Student: The target is a bacterial S-adenosylmethionine decarboxylase proenzyme, with this sequence: MGKALGRHILLELSGCPYALLNDVEYVRKSLLEAAERAQVTIISDSFNMFNPHGVSGMVIIAESHISIHTWPEYGYAAIDVFTCGDSALPERAVEYLVEAFQPEEYTTYVVKRGILREEIPQAACEIDTRRVSCAG

The starting binder is a nanobody: QVQLQESGGGLVQPGGSLRLSCAASGDNLDLRVAGWYRQSPGKQRELVATILESGLAHHVYSVKGRFTISRENAKNAWYLQMNSLKPEDTGVYYCHAMELFGPRSWGQGTQVTVSS

This is the structural model for those sequences.
């Protein structure tokens, strides 16, 4: 087992309803709840609504951060869930955000960060793509 | 698996109110997402409102302030209170639900007609 300082989950959401991605308060509340579900400690947050559409925001946590940028016009959102420590459960944040934004399809990339052992790993990325809707 | 049944649709005058209800049935229900979509004549089905198990709700702009979604997790039921109805709200309303990473479930639809 390689020891790493943190886990960085990159979450790609596709096919999300426009209205959910284009509501800055809904996006903010979704990330705050996701942080609670990941059992991390929230420090602060900052979110900005763009004209004519789109949201960018970040929740600062003691364990690092959760961030998002949305492209409602494409039904797409890019999300970072970066946590450290053994008690954090970043996959629960991912689960909640998938529920909140209701994508047709999503992909996760899991990257281990801060590998400081003598052994140098070759790669620390996992890719998982899932369809949330089975529409024909 | 999950079966959804709507009720509460009907004919109403502009400015009137209706309350739609959805009841879910099935074994071991864990409905993370609940919501309402509608399909107006000649248009595609569109989101109206959604509410998560956590209680976080969203209403699309065209109904914000007039419609309110709510849910009773213990009863696996959710509701859409529709006030100040307009002719453009006319359509078939479908209740909608999802379990975590599960397929979308839909009701059969209930007609709402706003006409004088």
């Amino acid at each position: 087992m390689g020891k790493a300082l943190g886990r960085h989950i990159l979450l790609e959401l596709s096919g999300c309803p426009y209205a959910l991605l284009n509501d800055v308060e809904y996006v903010r509340k979704s990330l705050l709840e996701a942080a609670e579900r990941a059992q991390v400690t929230i420090i602060s947050d900052s979110f900005n609504m763009f004209n004519p559409h789109g949201v960018s925001g970040m929740v600062i946590i003691a364990e690092s951060h959760i961030s998002i940028h949305t492209w409602p016009e494409y039904g797409y959102a890019a999300i970072d869930v970066f946590t450290c420590g053994d008690s954090a459960l970043p996959e629960r944040a991912v689960e909640y955000l998938v529920e909140a934004f209701q994508p047709e399809e999503y992909t996760t990339y899991v990257v281990k960060r801060g590998i400081l052992r003598e052994e140098i790993p070759q790669a620390a990325c996992e890719i998982d793509t899932r369809r949330v809707s089975c529409a024909g | 698996q999950v079966q959804l049944q709507e009720s509460g649709g009907g004919l109403v005058q502009p400015g009137g109110s209706l309350r739609l209800s959805c009841a879910a049935s099935g074994d071991n229900l864990d409905l993370r997402v609940a919501g309402w979509y509608r399909q107006s004549p000649g248009k595609q089905r569109e989101l109206v409102a959604t509410i998560l198990e956590s209680g976080l709700a969203h209403h699309v702009y065209s109904v914000k302030g007039r419609f309110t979604i709510s849910r009773e997790n213990a009863k696996n039921a959710w509701y859409l209170q529709m006030n100040s109805l307009k002719p453009e709200d006319t359509g078939v309303y479908y209740c909608h639900a999802m379990e975590l990473f599960g397929p979308r479930s839909w009701g059969q639809g209930t007609q709402v007609t706003v006409s004088s």

Where do they meet?

Tutor: Mainly on the target's helices, at L20, Y26, K29 and S30 and at E95, Y96, E99 and A100. The site extends to loop residues such as D23 and Q102 and to a strand carrying Y106. Numbering runs sequentially along each chain, with no antibody scheme. Every structure and outcome here is a computed prediction, and none comes from an experiment.

Student: What does S54E, in the binder's CDR2, do to the starting design?

Tutor: It is computed to be unfavorable. S54 rests against the target's Y96 and hydrogen bonds to it. The glutamate variant has no reliable pose, so its contacts are unknown, but a longer, charged side chain may not fit where the small hydroxyl does.

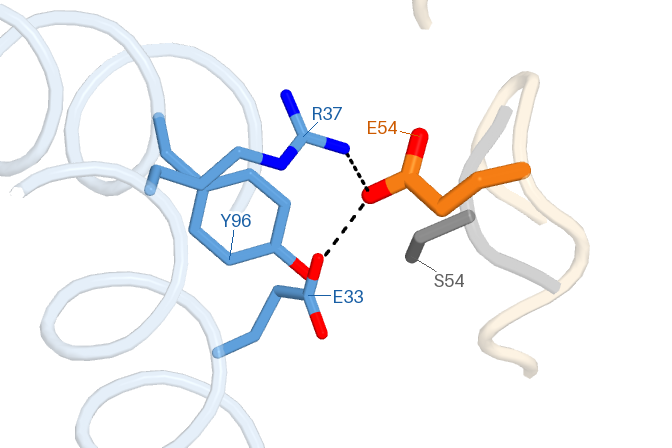
S54E near the target's E33, R37 and Y96, with the old side chain gray, the new one orange and target residues blue. These views use one predicted model apiece and draw its polar contacts as dashes; a bond that most other predictions lack is treated as absent in the text.

Student: And S54I, with no charge?

Tutor: Predicted affinity falls sharply, and the binder cannot be placed with confidence. Isoleucine adds branched bulk and has no hydroxyl to offer the target's Y96, and either could matter.

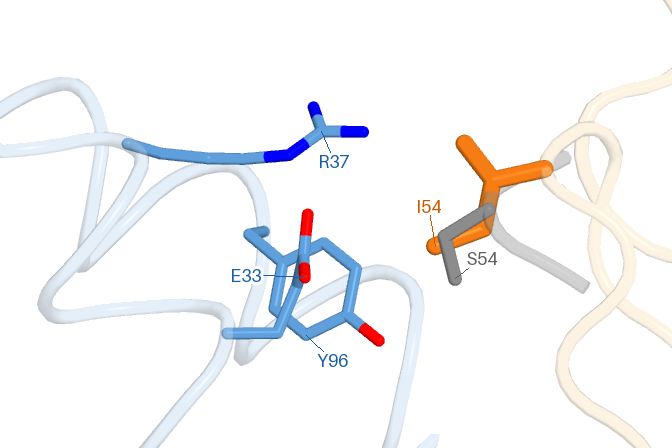
S54I with the target's E33, R37 and Y96.

Student: What about R104L in CDR3?

Tutor: The modelled interface deteriorates badly. The binder's R104 hydrogen bonds to the backbone of the target's Q102. Leucine's side chain cannot do that, which may be why no dependable pose emerges.

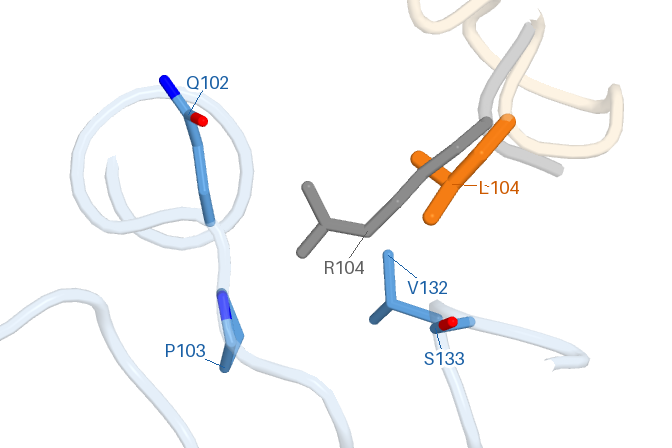
R104L laid onto the earlier design's pose, with the target's Q102, P103, V132 and S133.

Student: G102A, also in the binder's CDR3, adds only a methyl group. How does it fare?

Tutor: It is predicted to diminish binding greatly, leaving the pose uncertain. The glycine only grazes the target's V132, so contacts don't explain this. Perhaps the loop needs a backbone shape that glycine adopts more easily than alanine.

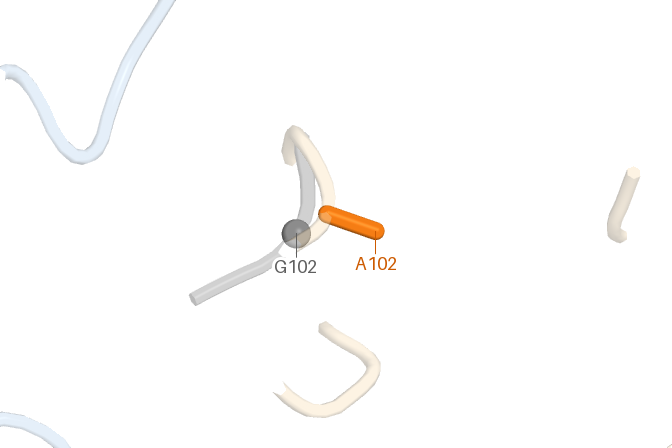
G102A laid onto the earlier design's pose, with no target residue close enough to be drawn.

Student: How does R32L in CDR1 come out?

Tutor: It is computed to be strongly unfavorable, with no trustworthy placement. The binder's R32 lies against the target's E99 and forms a salt bridge with it, though it also sits near the like charge of the target's R37. Leucine removes attraction and repulsion together, and the attraction seems to matter more.

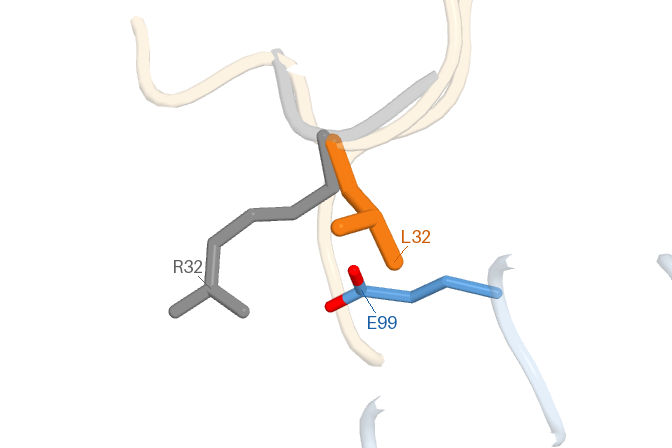
R32L laid onto the earlier design's pose, with the target's E99.

Student: What happens with L52V in CDR2?

Tutor: Predicted affinity drops steeply. The binder's L52 nestles against the target's Y96 and A100, an aromatic ring and a methyl group that suit a nonpolar partner. The variant's pose is unresolved, but valine is shorter and branches earlier, so it may fail to reach them.

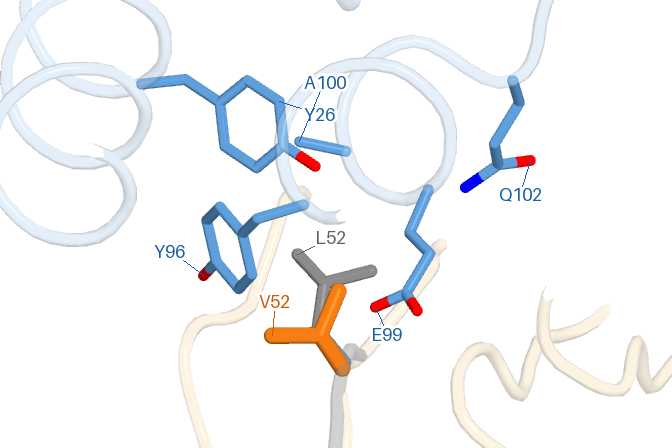
L52V laid onto the earlier design's pose, with the target's Y26, Y96, E99, A100 and Q102.

Student: Back at the binder's serine, what about S54N?

Tutor: The modelled interface deteriorates, though less than with isoleucine. Asparagine can form hydrogen bonds, yet the model settles on no clear arrangement. Polarity alone apparently cannot replace serine's fit against the target's Y96.

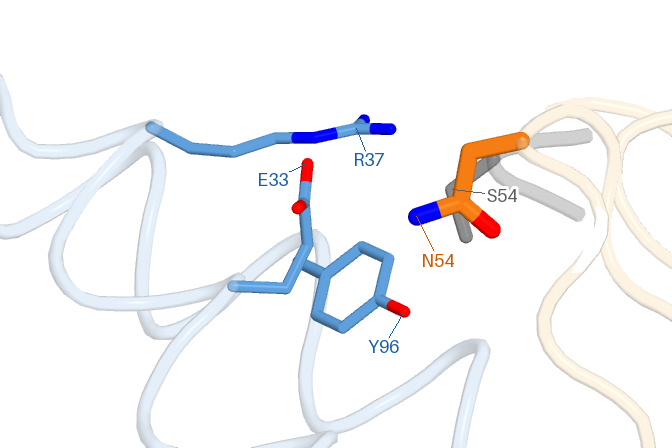
S54N with the target's E33, R37 and Y96.

Student: And L56Q, further along CDR2?

Tutor: That swap is predicted to diminish binding severely. The binder's L56 lies across the target's Y26, K29 and S30. Even polar residues offer carbon surfaces, such as a tyrosine ring or a lysine's stem, and an amide probably covers them poorly. With no reliable pose for the variant, that remains an inference.

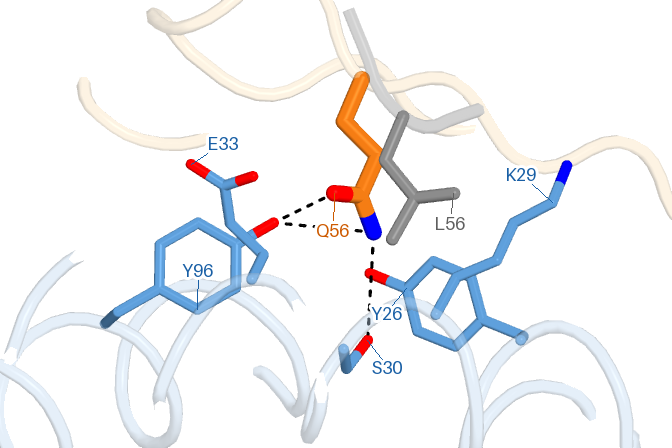
L56Q with the target's Y26, K29, S30, E33 and Y96.

Student: What does a longer side chain do in L52R?

Tutor: Predicted affinity falls a long way, and the docking becomes uncertain. Arginine brings a charge to the spot where leucine covers the target's Y96 and A100. Together with valine, it suggests that this patch needs both the shape and the nonpolar character of leucine.

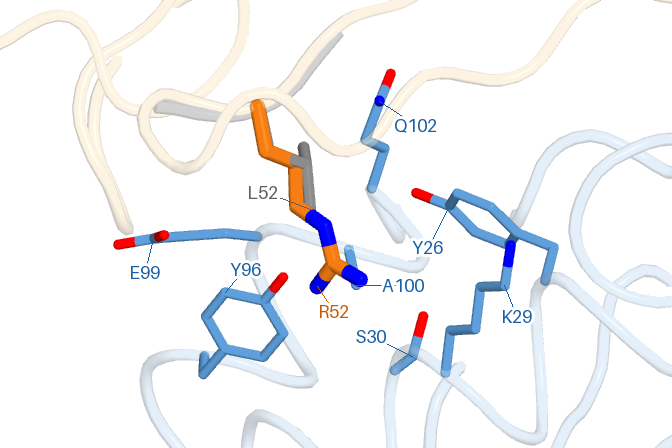
L52R laid onto the earlier design's pose, with the target's Y26, K29, S30, Y96, E99, A100 and Q102.

Student: How about R32H?

Tutor: It is computed to be very unfavorable and yields no convincing pose. Histidine is shorter than arginine and mostly uncharged at neutral pH, so it is unlikely to sustain the salt bridge to the target's E99.

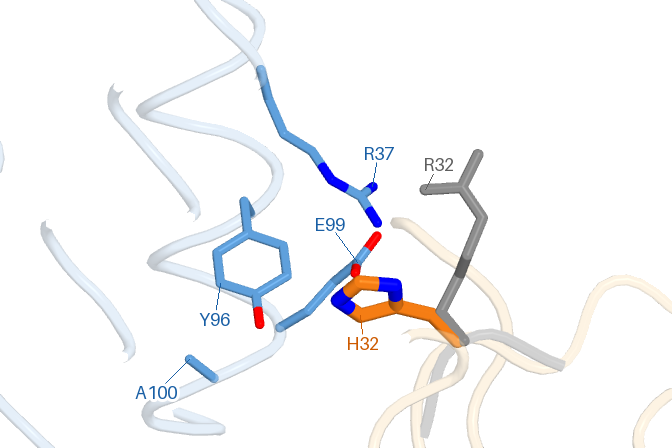
R32H laid onto the earlier design's pose, with the target's R37, Y96, E99 and A100.

Student: Next door in CDR1, what does V33T do?

Tutor: Predicted affinity rises, and this variant becomes the current lead. The binder's V33 rests on the target's E99 and Q102. Threonine has nearly the same shape and stays against Q102, while adding a hydrogen bond to the backbone of E99. The gain plausibly comes from supplying a polar partner without adding bulk.

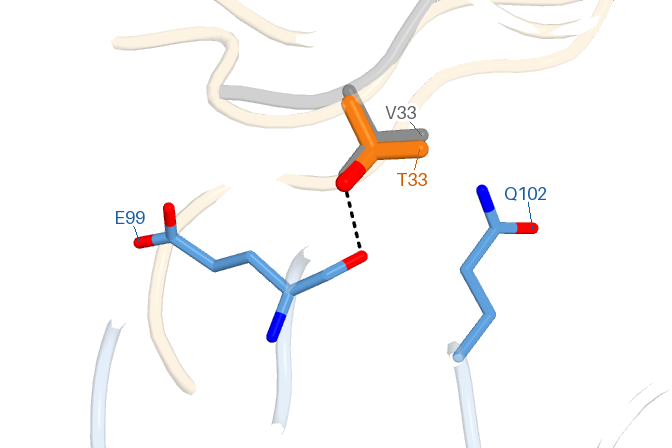
V33T with the target's E99 and Q102.

Student: With T33 in place, what about L52Q?

Tutor: The modelled interface deteriorates markedly against the current lead, and the binder's position is in doubt. Glutamine is close to leucine in size, but its polar tip is probably a poor match for the target's Y96 and A100. That fits the reading from valine and arginine.

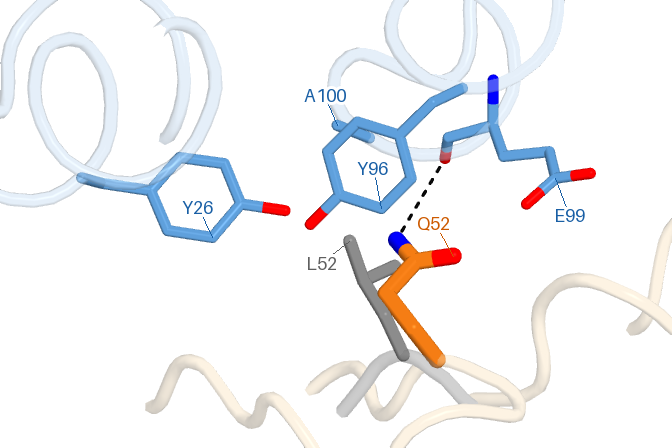
L52Q with the target's Y26, Y96, E99 and A100.

Student: And glutamine two residues along, S54Q?

Tutor: It is predicted to diminish binding substantially. In the current lead, S54 touches the target's E33 as well as Y96, and still hydrogen bonds to Y96. Glutamine gives no dependable pose. It may be too long for that spot, though the contacts don't explain why it fares worse than glutamate did.

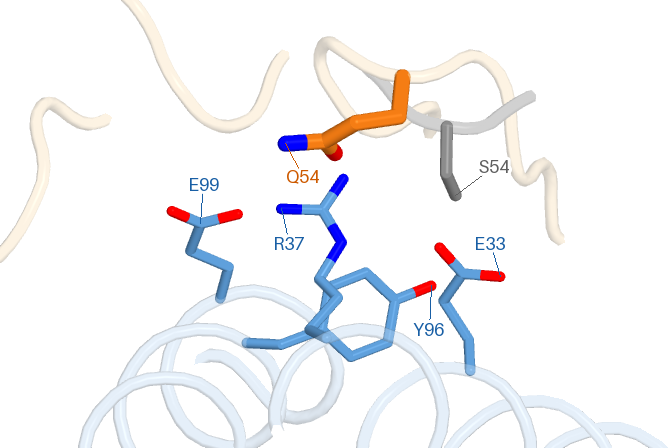
S54Q with the target's E33, R37, Y96 and E99.

Student: What is the outcome of H58F in CDR2?

Tutor: The modelled interface improves, so F58 joins T33 in the current lead. The binder's H58 sits against the target's A19, L20, D23 and Y26, hydrogen bonding to D23 and to the backbone of A19. Phenylalanine keeps those neighbors and gives up the hydrogen bonds. A nonpolar ring seems to suit A19, L20 and Y26 well enough to outweigh that loss. Hydrogen bonds can be worth little when water would serve the same groups equally well.

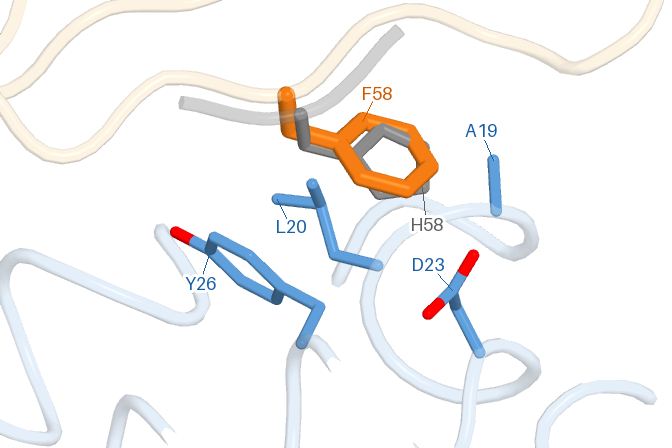
H58F with the target's A19, L20, D23 and Y26.

Student: What about an aromatic ring in CDR1, with R32Y?

Tutor: Predicted affinity falls heavily. Tyrosine still lies against the target's E99, but the salt bridge is gone. Elsewhere, the binder's T33 loses its packing on E99, while its F101 gains contact with the target's V98. Leucine, histidine and tyrosine all lack arginine's dependable positive charge, which points to the charge pairing as what counts.

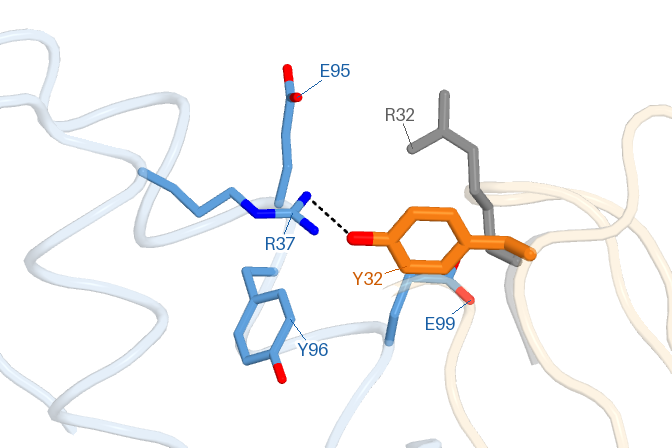
R32Y with the target's R37, E95, Y96 and E99.

Student: And L100Y in CDR3?

Tutor: It is predicted to boost binding, and the current lead now carries T33, F58 and Y100. In the previous lead, L100 only brushes the target's E95 and E99. Tyrosine settles against E95, V98 and E99 and hydrogen bonds to the target's Y106, so it seems to fill space that leucine leaves open.

The binder's F101 also picks up the target's V98 and P103, and its framework residue K64 forms a salt bridge with the target's D23. Some of the gain may come from these wider adjustments.

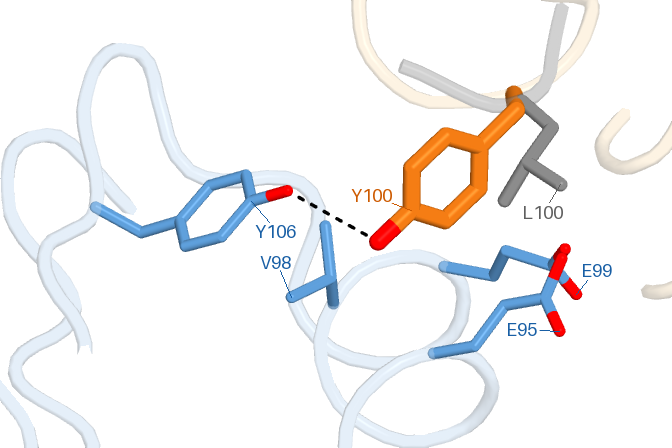
L100Y with the target's E95, V98, E99 and Y106.

Student: How does S54W compare with that lead?

Tutor: It is computed to be highly unfavorable. Tryptophan leans on the target's R37 and Y96 but loses serine's hydrogen bond to Y96. The binder's T33 and T50 gain packing on the target's Q102, while its L56 loses K29, its Y100 loses V98, and the salt bridge from its K64 to D23 breaks. The big ring appears to nudge the binder out of place, consistent with every larger residue tried here doing worse than serine.

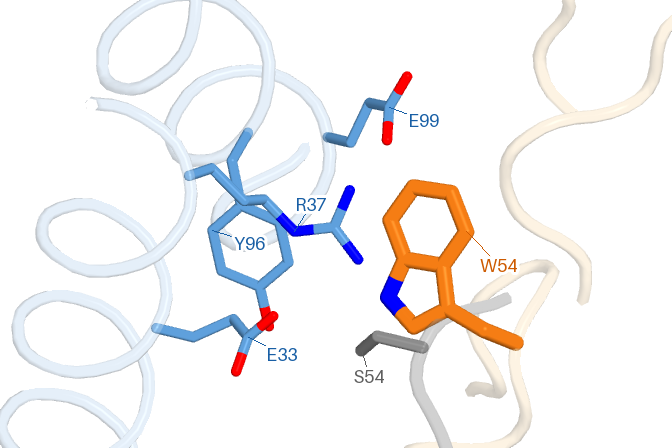
S54W with the target's E33, R37, Y96 and E99.

Student: Which design is best overall?

Tutor: The one combining V33T, H58F and L100Y. Its predicted affinity is far above the starting design's, and its interface is modelled with confidence.

Its sequence is: QVQLQESGGGLVQPGGSLRLSCAASGDNLDLRTAGWYRQSPGKQRELVATILESGLAFHVYSVKGRFTISRENAKNAWYLQMNSLKPEDTGVYYCHAMEYFGPRSWGQGTQVTVSS

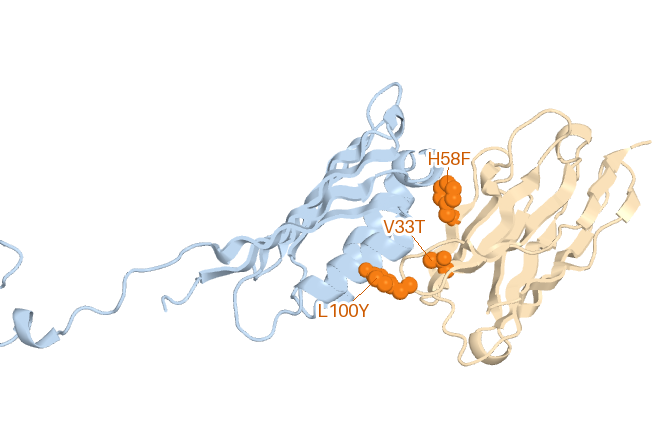
The whole final complex, with the target pale blue, the binder pale orange and the side chains that differ from the start as orange spheres.

Student: So what does this target want from a binder?

Tutor: The predictions favor a nonpolar ring at binder position 58, against the target's A19, L20 and Y26, and leucines at 52 and 56, covering the target's Y96 and A100 and its Y26, K29 and S30. At binder position 100 they favor tyrosine, whose ring lies along the target's helix and whose hydroxyl reaches Y106, with the binder's F101 packing nearby.

The preferred polar residues are specific: arginine at binder position 32 to pair with the target's E99, arginine at 104 to hydrogen bond to the target's Q102, and a small serine at 54 for Y96. Threonine is favored over valine at binder position 33, although the final model shows it simply resting on E99, so its hydrogen bond is less certain.

The predictions argue against enlarging the binder's S54, shortening L52, making L52 or L56 polar, removing the charge of R32 or R104, or putting alanine in place of G102. The swaps they favor keep a residue's existing neighbors and adjust its chemistry or reach to suit them.